Substitutions in a minibinder against a DUF1465 family protein

A methionine, with its flexible, sulfur-bearing side chain, sits on a helical face of the target, a DUF1465 family protein from Pseudomonadota. The binder is a 71-residue minibinder with two helices. All structures here are computed, and each effect on binding is a computer's estimate from the modelled interface rather than a measurement.

Target sequence: MQDIDDYQPEARITPRLIESLYIEAMLLADEARAYFDEAGREERTTLDSFVRVGFACESLKVTTRIMHIVAWLLTQKAVESGEINPGSERRPDRRLGHAGDSDEAVVVQLPATAQRLVSASQDLYARVKRLDEEASAETPVTSPARALMGRLERDLFSGRDLTA

Starting binder sequence: MVRLVRVLRSSLDELDEEFEELQRRLKRRERSDDDDDNHDVVDAADDLADMLLALFFLFLRFLRRIAPRRR

This is the structural model for those sequences.
């Protein structure tokens, strides 16, 4: 049996990883909620009009990223629990949802806490996006001809793989 | 849980159209000195942010009621 790690290192989407990401996402969500509902509102009112609108826009982007992250993680947890069948989490309507990019020219003008939340949400979103994309790549929708060529290439070069 | 995700995504899609319109108005106002237009855009941005934050809070409260099994 071919070792998957030799050619296509898998993203290890395990229950432990999903739980760790979920805890991280929920902590970030609570931090964003607390800030934007209280201290962030206060700080927003002290900004000039242009920066204040930017603050509101970036807060929406942060919140949207977190909601898509959590939705994706809940789908993975549903597979783990048997609520949905393995593989159905790859349906287009269950993939990681799109979240808009932050405007860095605006972000650098925001209060420090807002900047940290933007950065944290972007980082977590990017990590989850890589997992979502890698899971889709593990079941490529290549043509039968490409699948055959892949097997043929592997068979023809197996002697050379003794050095790998 | 899947139904909750679907409702959340639908709500975000509805707000996204208003958000994009607000962003277009913001870009026009960057080149304008009209204070009335600036106040309208700022108020609209605040209202939309408050609506999304309220949705976000409800979503988080619901998730806490179905508490993670690990916690």

Each mutant is made from the baseline, the best design so far, and compared with it. Substitutions are always in the binder. The first baseline is the starting sequence, which cannot be placed reliably on the target.

Val2Arg + Leu60Glu is predicted to diminish binding. Each substitution replaces a hydrophobic side chain with a charged one, in the first and second helix respectively. Neither baseline nor mutant has a dependable placement, so contacts cannot explain the decline.

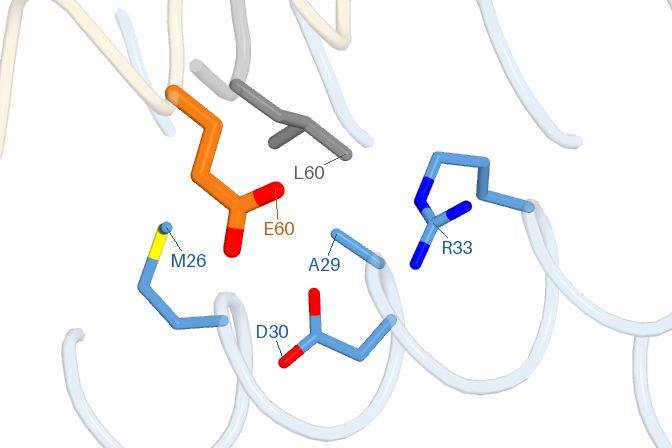
Leu60Glu, with the old side chain in gray, the new one in orange, and target Met26, Ala29, Asp30 and Arg33 in blue. Throughout, dashed lines are the polar contacts of just the one model drawn; the description keeps to bonds found in a majority of the models.

Gln23Ser + Asp50Asn is expected to leave affinity about the same. Ser23, in the first helix, finds no consistent partner, and Asn50, in the second, only grazes target Arg44. The baseline stays.

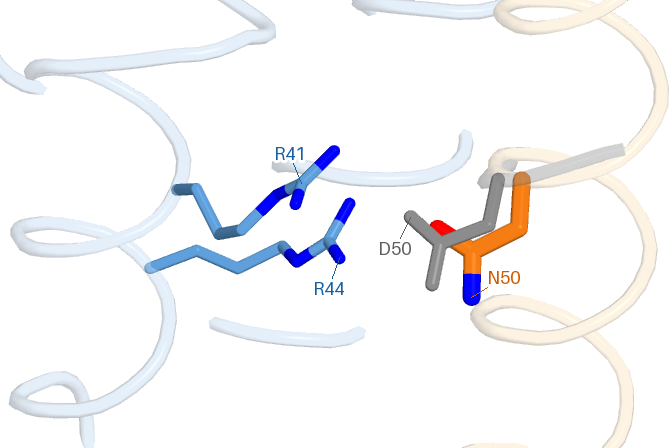
Asp50Asn with target Arg41 and Arg44.

Phe19Trp + Leu26Arg makes no appreciable difference to predicted binding. The first helix gains a larger ring and a positive charge, but the binder's position remains uncertain. Neither substitution is kept.

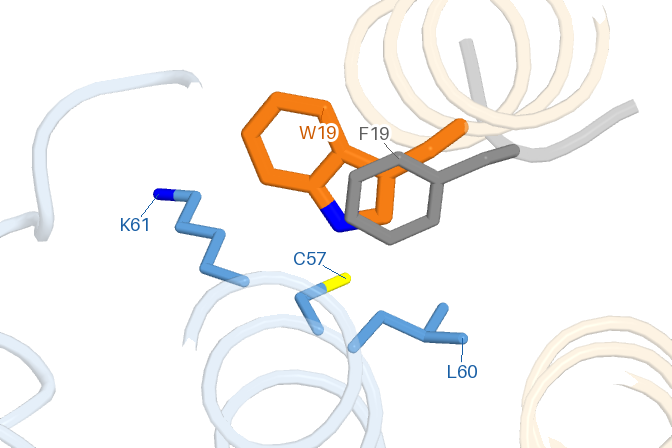
Phe19Trp with target Cys57, Leu60 and Lys61.

With Met1His + Leu53Trp, expected affinity is essentially unchanged. Histidine at the amino terminus and a bulky aromatic in the second helix yield no trustworthy arrangement of the complex, and the starting sequence remains the baseline.

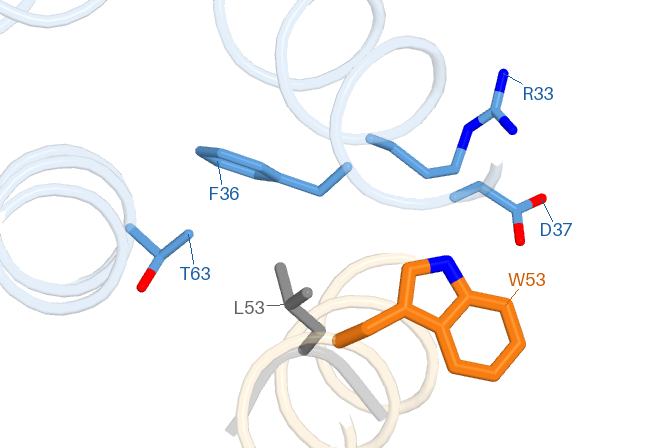
Leu53Trp with target Arg33, Phe36, Asp37 and Thr63.

Arg9Phe + Phe57Lys is predicted to boost binding and becomes the baseline. The binder now takes a defined position. In the first helix, Phe9 rests against target Met67, His68 and Ala71, a largely nonpolar patch that plausibly suits a ring better than arginine. In the second, Lys57 lies along target Arg33 and forms a salt bridge with target Asp37, which phenylalanine cannot do. Either substitution, or both, could account for the gain.

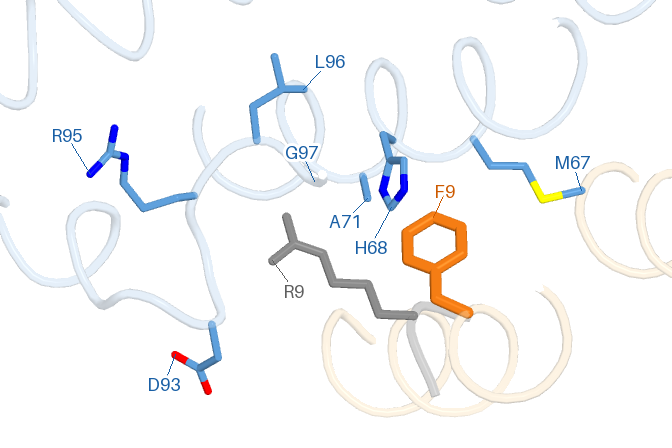
Arg9Phe with target residues including Met67, His68 and Ala71.

Glu30Thr + Asp46Ser is expected to reduce affinity and is set aside. In the first helix, position 30 gives up only a faint contact with target Phe50. In the second, Asp46 forms salt bridges with target Arg44 and Arg52, whereas the neutral serine just brushes Arg44. The lost charge pairing is the likelier cause, though contacts also shift elsewhere.

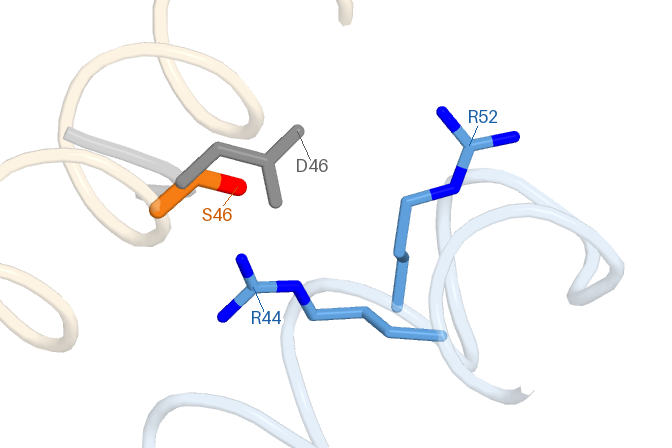
Asp46Ser with target Arg44 and Arg52.

Asp16Lys + Arg70Leu is expected to enhance affinity, and both substitutions carry forward. Lys16, in the first helix, keeps the aspartate's contact with target Leu60. In the tail, Arg70 hardly reaches target Ser81, while Leu70 settles against target Lys77. Binder Leu12, Leu52 and Leu55 also pick up target Thr64, Thr63 and Met67 respectively, so the benefit may come from closer seating of both helices.

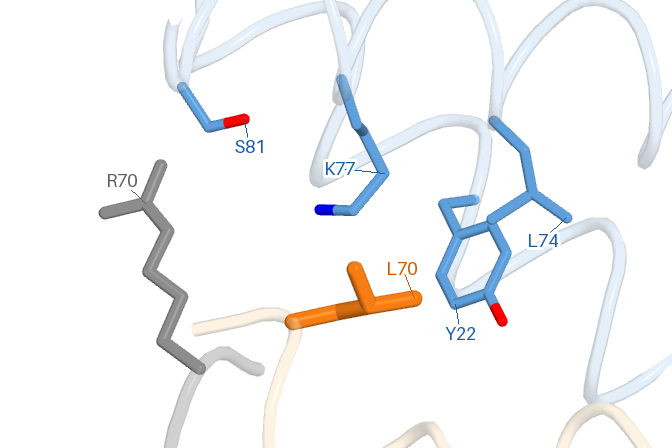
Arg70Leu with target Tyr22, Leu74, Lys77 and Ser81.

Phe19Leu + Leu52Phe is predicted to diminish binding, so the baseline holds. Leu19 meets the same target residues as the ring it replaces: Ala56, Cys57 and Leu60. In the second helix, Phe52 keeps target Leu60 but trades Thr63 for Ser59. Binder Leu12 and Leu55 lose their recent contacts as others form elsewhere. Both positions stay hydrophobic, which suggests a problem of shape.

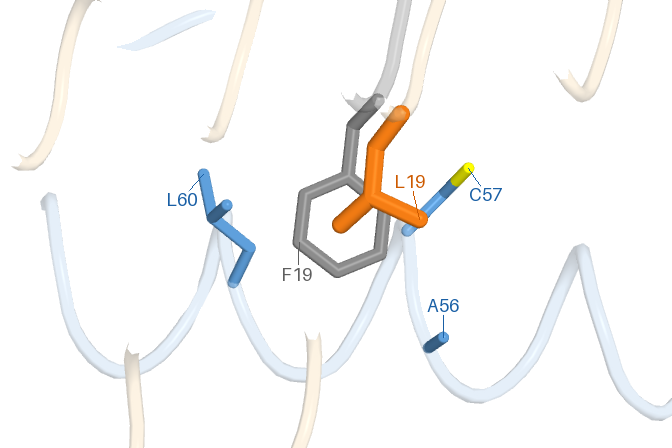
Phe19Leu with target Ala56, Cys57 and Leu60.

For Phe19Asn + Phe56Trp, the prediction is sharply diminished binding, and the pair is dropped. Asn19 loses target Ala56 and puts a polar amide against Cys57 and Leu60. Binder Phe56, in the second helix, nestles among target Ala29, Ala32, Arg33, Thr63, Ile66 and Met67; tryptophan keeps all but Ala32. Poorer hydrophobic cover at 19, crowding at 56, or both may be responsible.

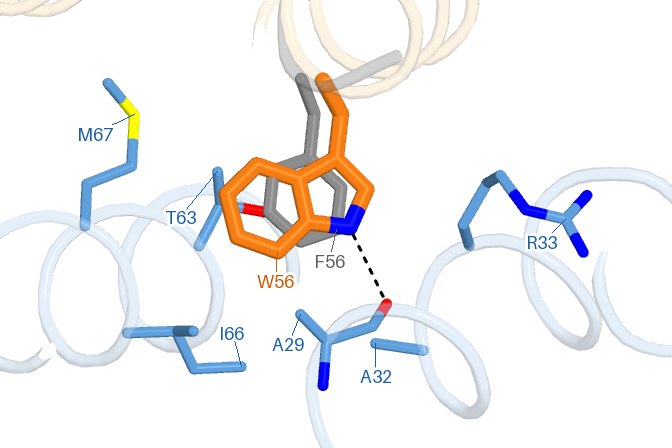
Phe56Trp with target Ala29, Ala32, Arg33, Thr63, Ile66 and Met67.

Leu26Ala + Ala67His is predicted to boost binding, giving a new baseline. The smaller Ala26 keeps target Val53 and releases Phe50. In the tail, His67 reaches target Tyr22, where alanine has no lasting contact. This meeting of rings may outweigh the losses, which include binder Leu55 on target Met67 and binder Leu70 on target Lys77, but neither substitution is tested alone.

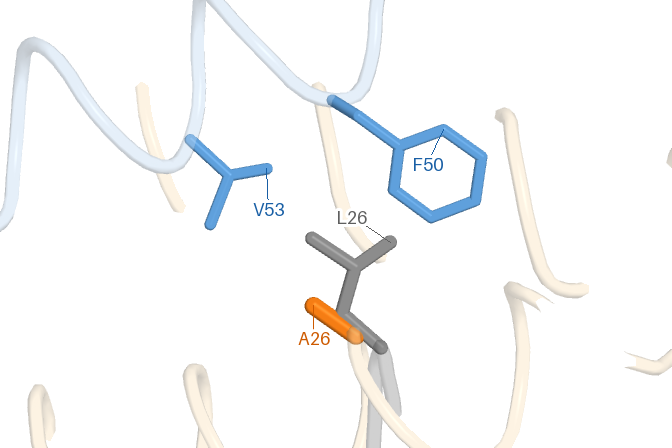
Leu26Ala with target Phe50 and Val53.

Phe56Thr + Leu60Trp is expected to reduce affinity greatly and is discarded. In the baseline, binder Phe56 fills its pocket and binder Leu60 adjoins it, against target Ala29 and Arg33. The mutant can no longer be placed reliably. Threonine is probably too small and polar for the pocket, and tryptophan may be too bulky for its edge.

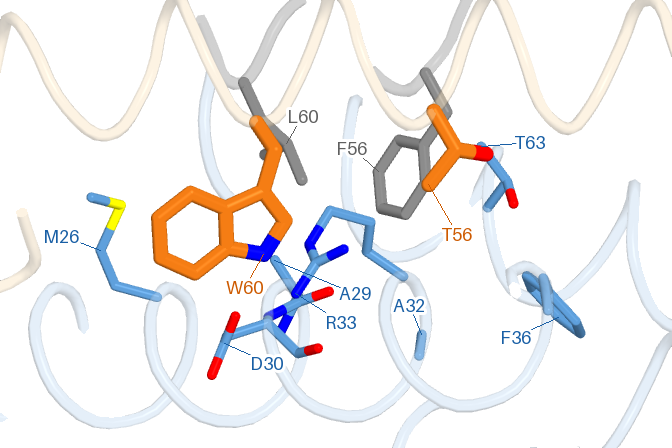
Phe56Thr + Leu60Trp with target Met26, Ala29, Asp30, Ala32, Arg33, Phe36 and Thr63.

Ala45Ile + Leu52Glu is predicted to diminish binding severely, leaving the baseline as it is. Ile45, in the second helix, touches target Val53 as alanine does. Glu52 keeps target Leu60 and hydrogen-bonds to Thr63, but loses leucine's packing against Ser59 and Thr63. Binder Lys16, Leu22 and Val42 also shed contacts. The hydrogen bond may not repay the cost of burying a charge, and bulk at 45 could add strain.

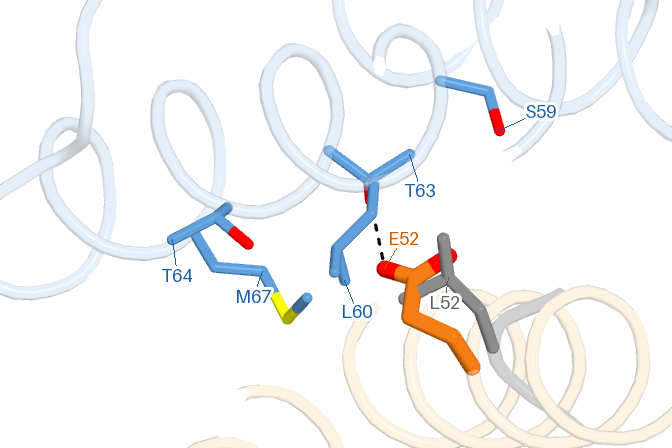
Leu52Glu with target Ser59, Leu60, Thr63, Thr64 and Met67.

Val2Trp + Leu63Ala is expected to enhance affinity and is adopted as the baseline. Val2 has no regular partner, whereas Trp2 lies against target Leu74 and hydrogen-bonds to Glu83, a combination suited to an indole. In the second helix, Ala63 only skims target Met26 and Val70, which leucine contacts fully. Meanwhile binder Lys16, Leu55 and Leu60 gain target Thr64, Met67 and Met26 respectively. The tryptophan may add an anchor, and the alanine may let its neighbors settle.

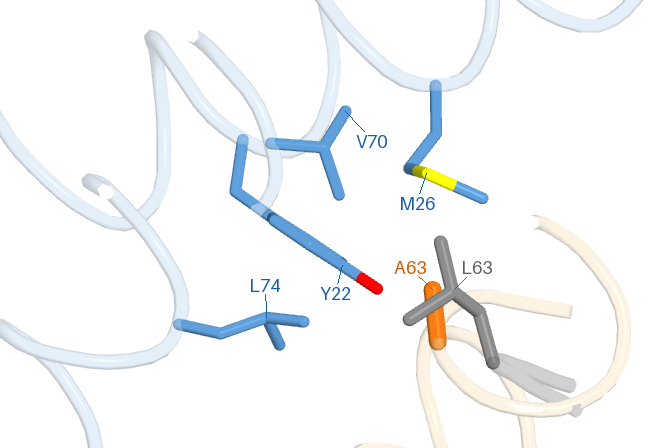
Leu63Ala with target Tyr22, Met26, Val70 and Leu74.

With Glu30Arg + Leu52Ile, reduced affinity is expected, and the baseline stands. Arg30 touches target Phe50 just as glutamate does. Ile52 retains target Leu60 but loses Thr63, perhaps because isoleucine branches closer to the backbone. Binder Trp2 loses its hydrogen bond, and binder Leu12 and Lys16 leave target Thr64. New contacts with target Ala56 and Ala71 apparently do not compensate.

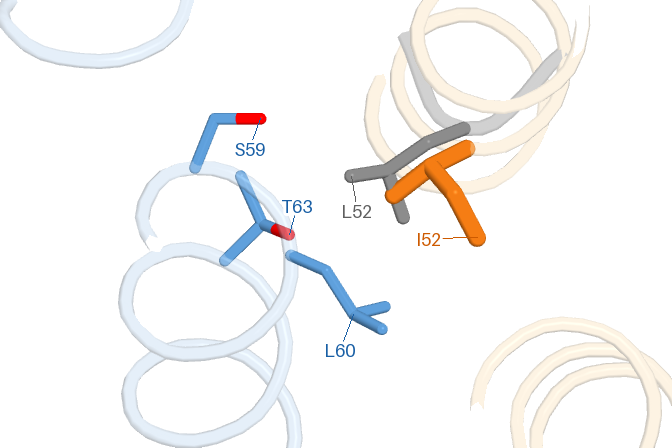
Leu52Ile with target Ser59, Leu60 and Thr63.

Asn38Asp + Leu52Ile is predicted to diminish binding by a wide margin and is not kept. Position 38, in the second helix, goes from no stable contact to a glancing one with target Ser49. Ile52 again misses target Thr63. The Trp2 hydrogen bond disappears, and binder Lys16 and Leu55 lose target Thor64 and Met67 respectively. The contacts do not clearly explain why this decline is steeper than the previous one.

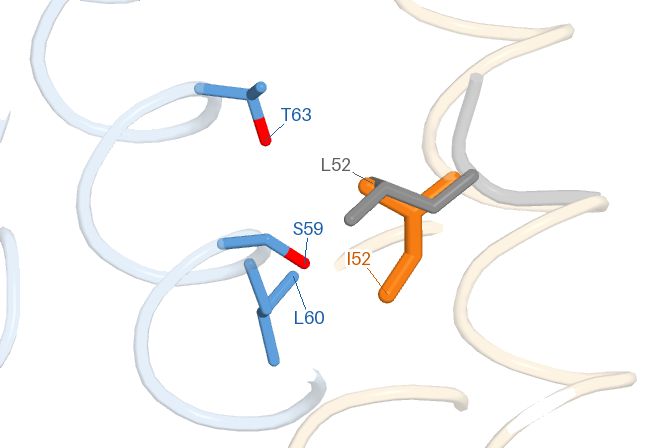
Leu52Ile alongside target Ser59, Leu60 and Thr63.

A large reduction in affinity is expected from Val42Leu + Leu52Ile.

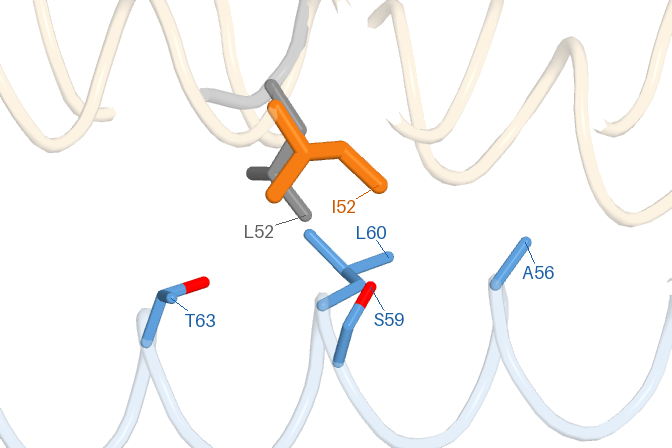
Leu52Ile with target Ala56, Ser59, Leu60 and Thr63.

That mutant is dropped as well, and the three carrying Ile52 can now be compared. Leu42, in the second helix, preserves valine's contacts with target Ser49 and Arg52, so none of the partner substitutions changes its own contacts much. All three mutants lose position 52's contact with target Thr63, binder Lys16's with target Thor64, and binder Trp2's hydrogen bond to target Glu83. The pattern points to isoleucine, although no mutant isolates it.

The best design overall is the baseline reached with Val2Trp + Leu63Ala. It carries Val2Trp + Arg9Phe + Asp16Lys + Leu26Ala + Phe57Lys + Leu63Ala + Ala67His + Arg70Leu, has a confidently modelled interface, and is predicted to bind far better than the start.

Final binder sequence: MWRLVRVLFSSLDELKEEFEELQRRAKRRERSDDDDDNHDVVDAADDLADMLLALFKLFLRFARRIHPRLR

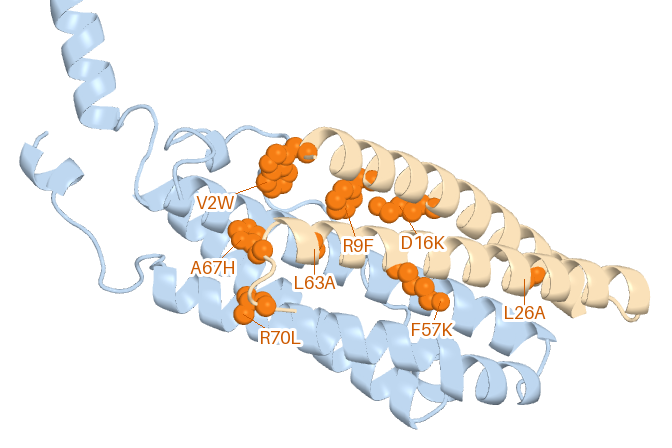
The final complex, with the target in pale blue, the binder in pale orange, and side chains that differ from the start as orange spheres.

For this target, the predictions favor a hydrophobic core supplied by both binder helices. Phe56 occupies the pocket running from target Ala29 to Met67, with binder Leu60 at its edge. Binder Phe9 covers target Met67, His68 and Ala71, while binder Phe19 and Leu52 flank target Leu60, the leucine also reaching Thr63. Around this core they favor complementary charges: binder Asp46 facing target Arg44 and Arg52, and binder Lys57 facing target Asp37. Rings near the binder's ends, Trp2 by target Leu74 and Glu83 and His67 by target Tyr22, accompany further predicted gains.

Because substitutions come in pairs, advice on any single position is an inference. With that limit, the predictions argue against replacing binder Leu52 with a charged, aromatic or beta-branched residue, making Phe56 larger or small and polar, shrinking Phe19, or removing the charge of Asp46.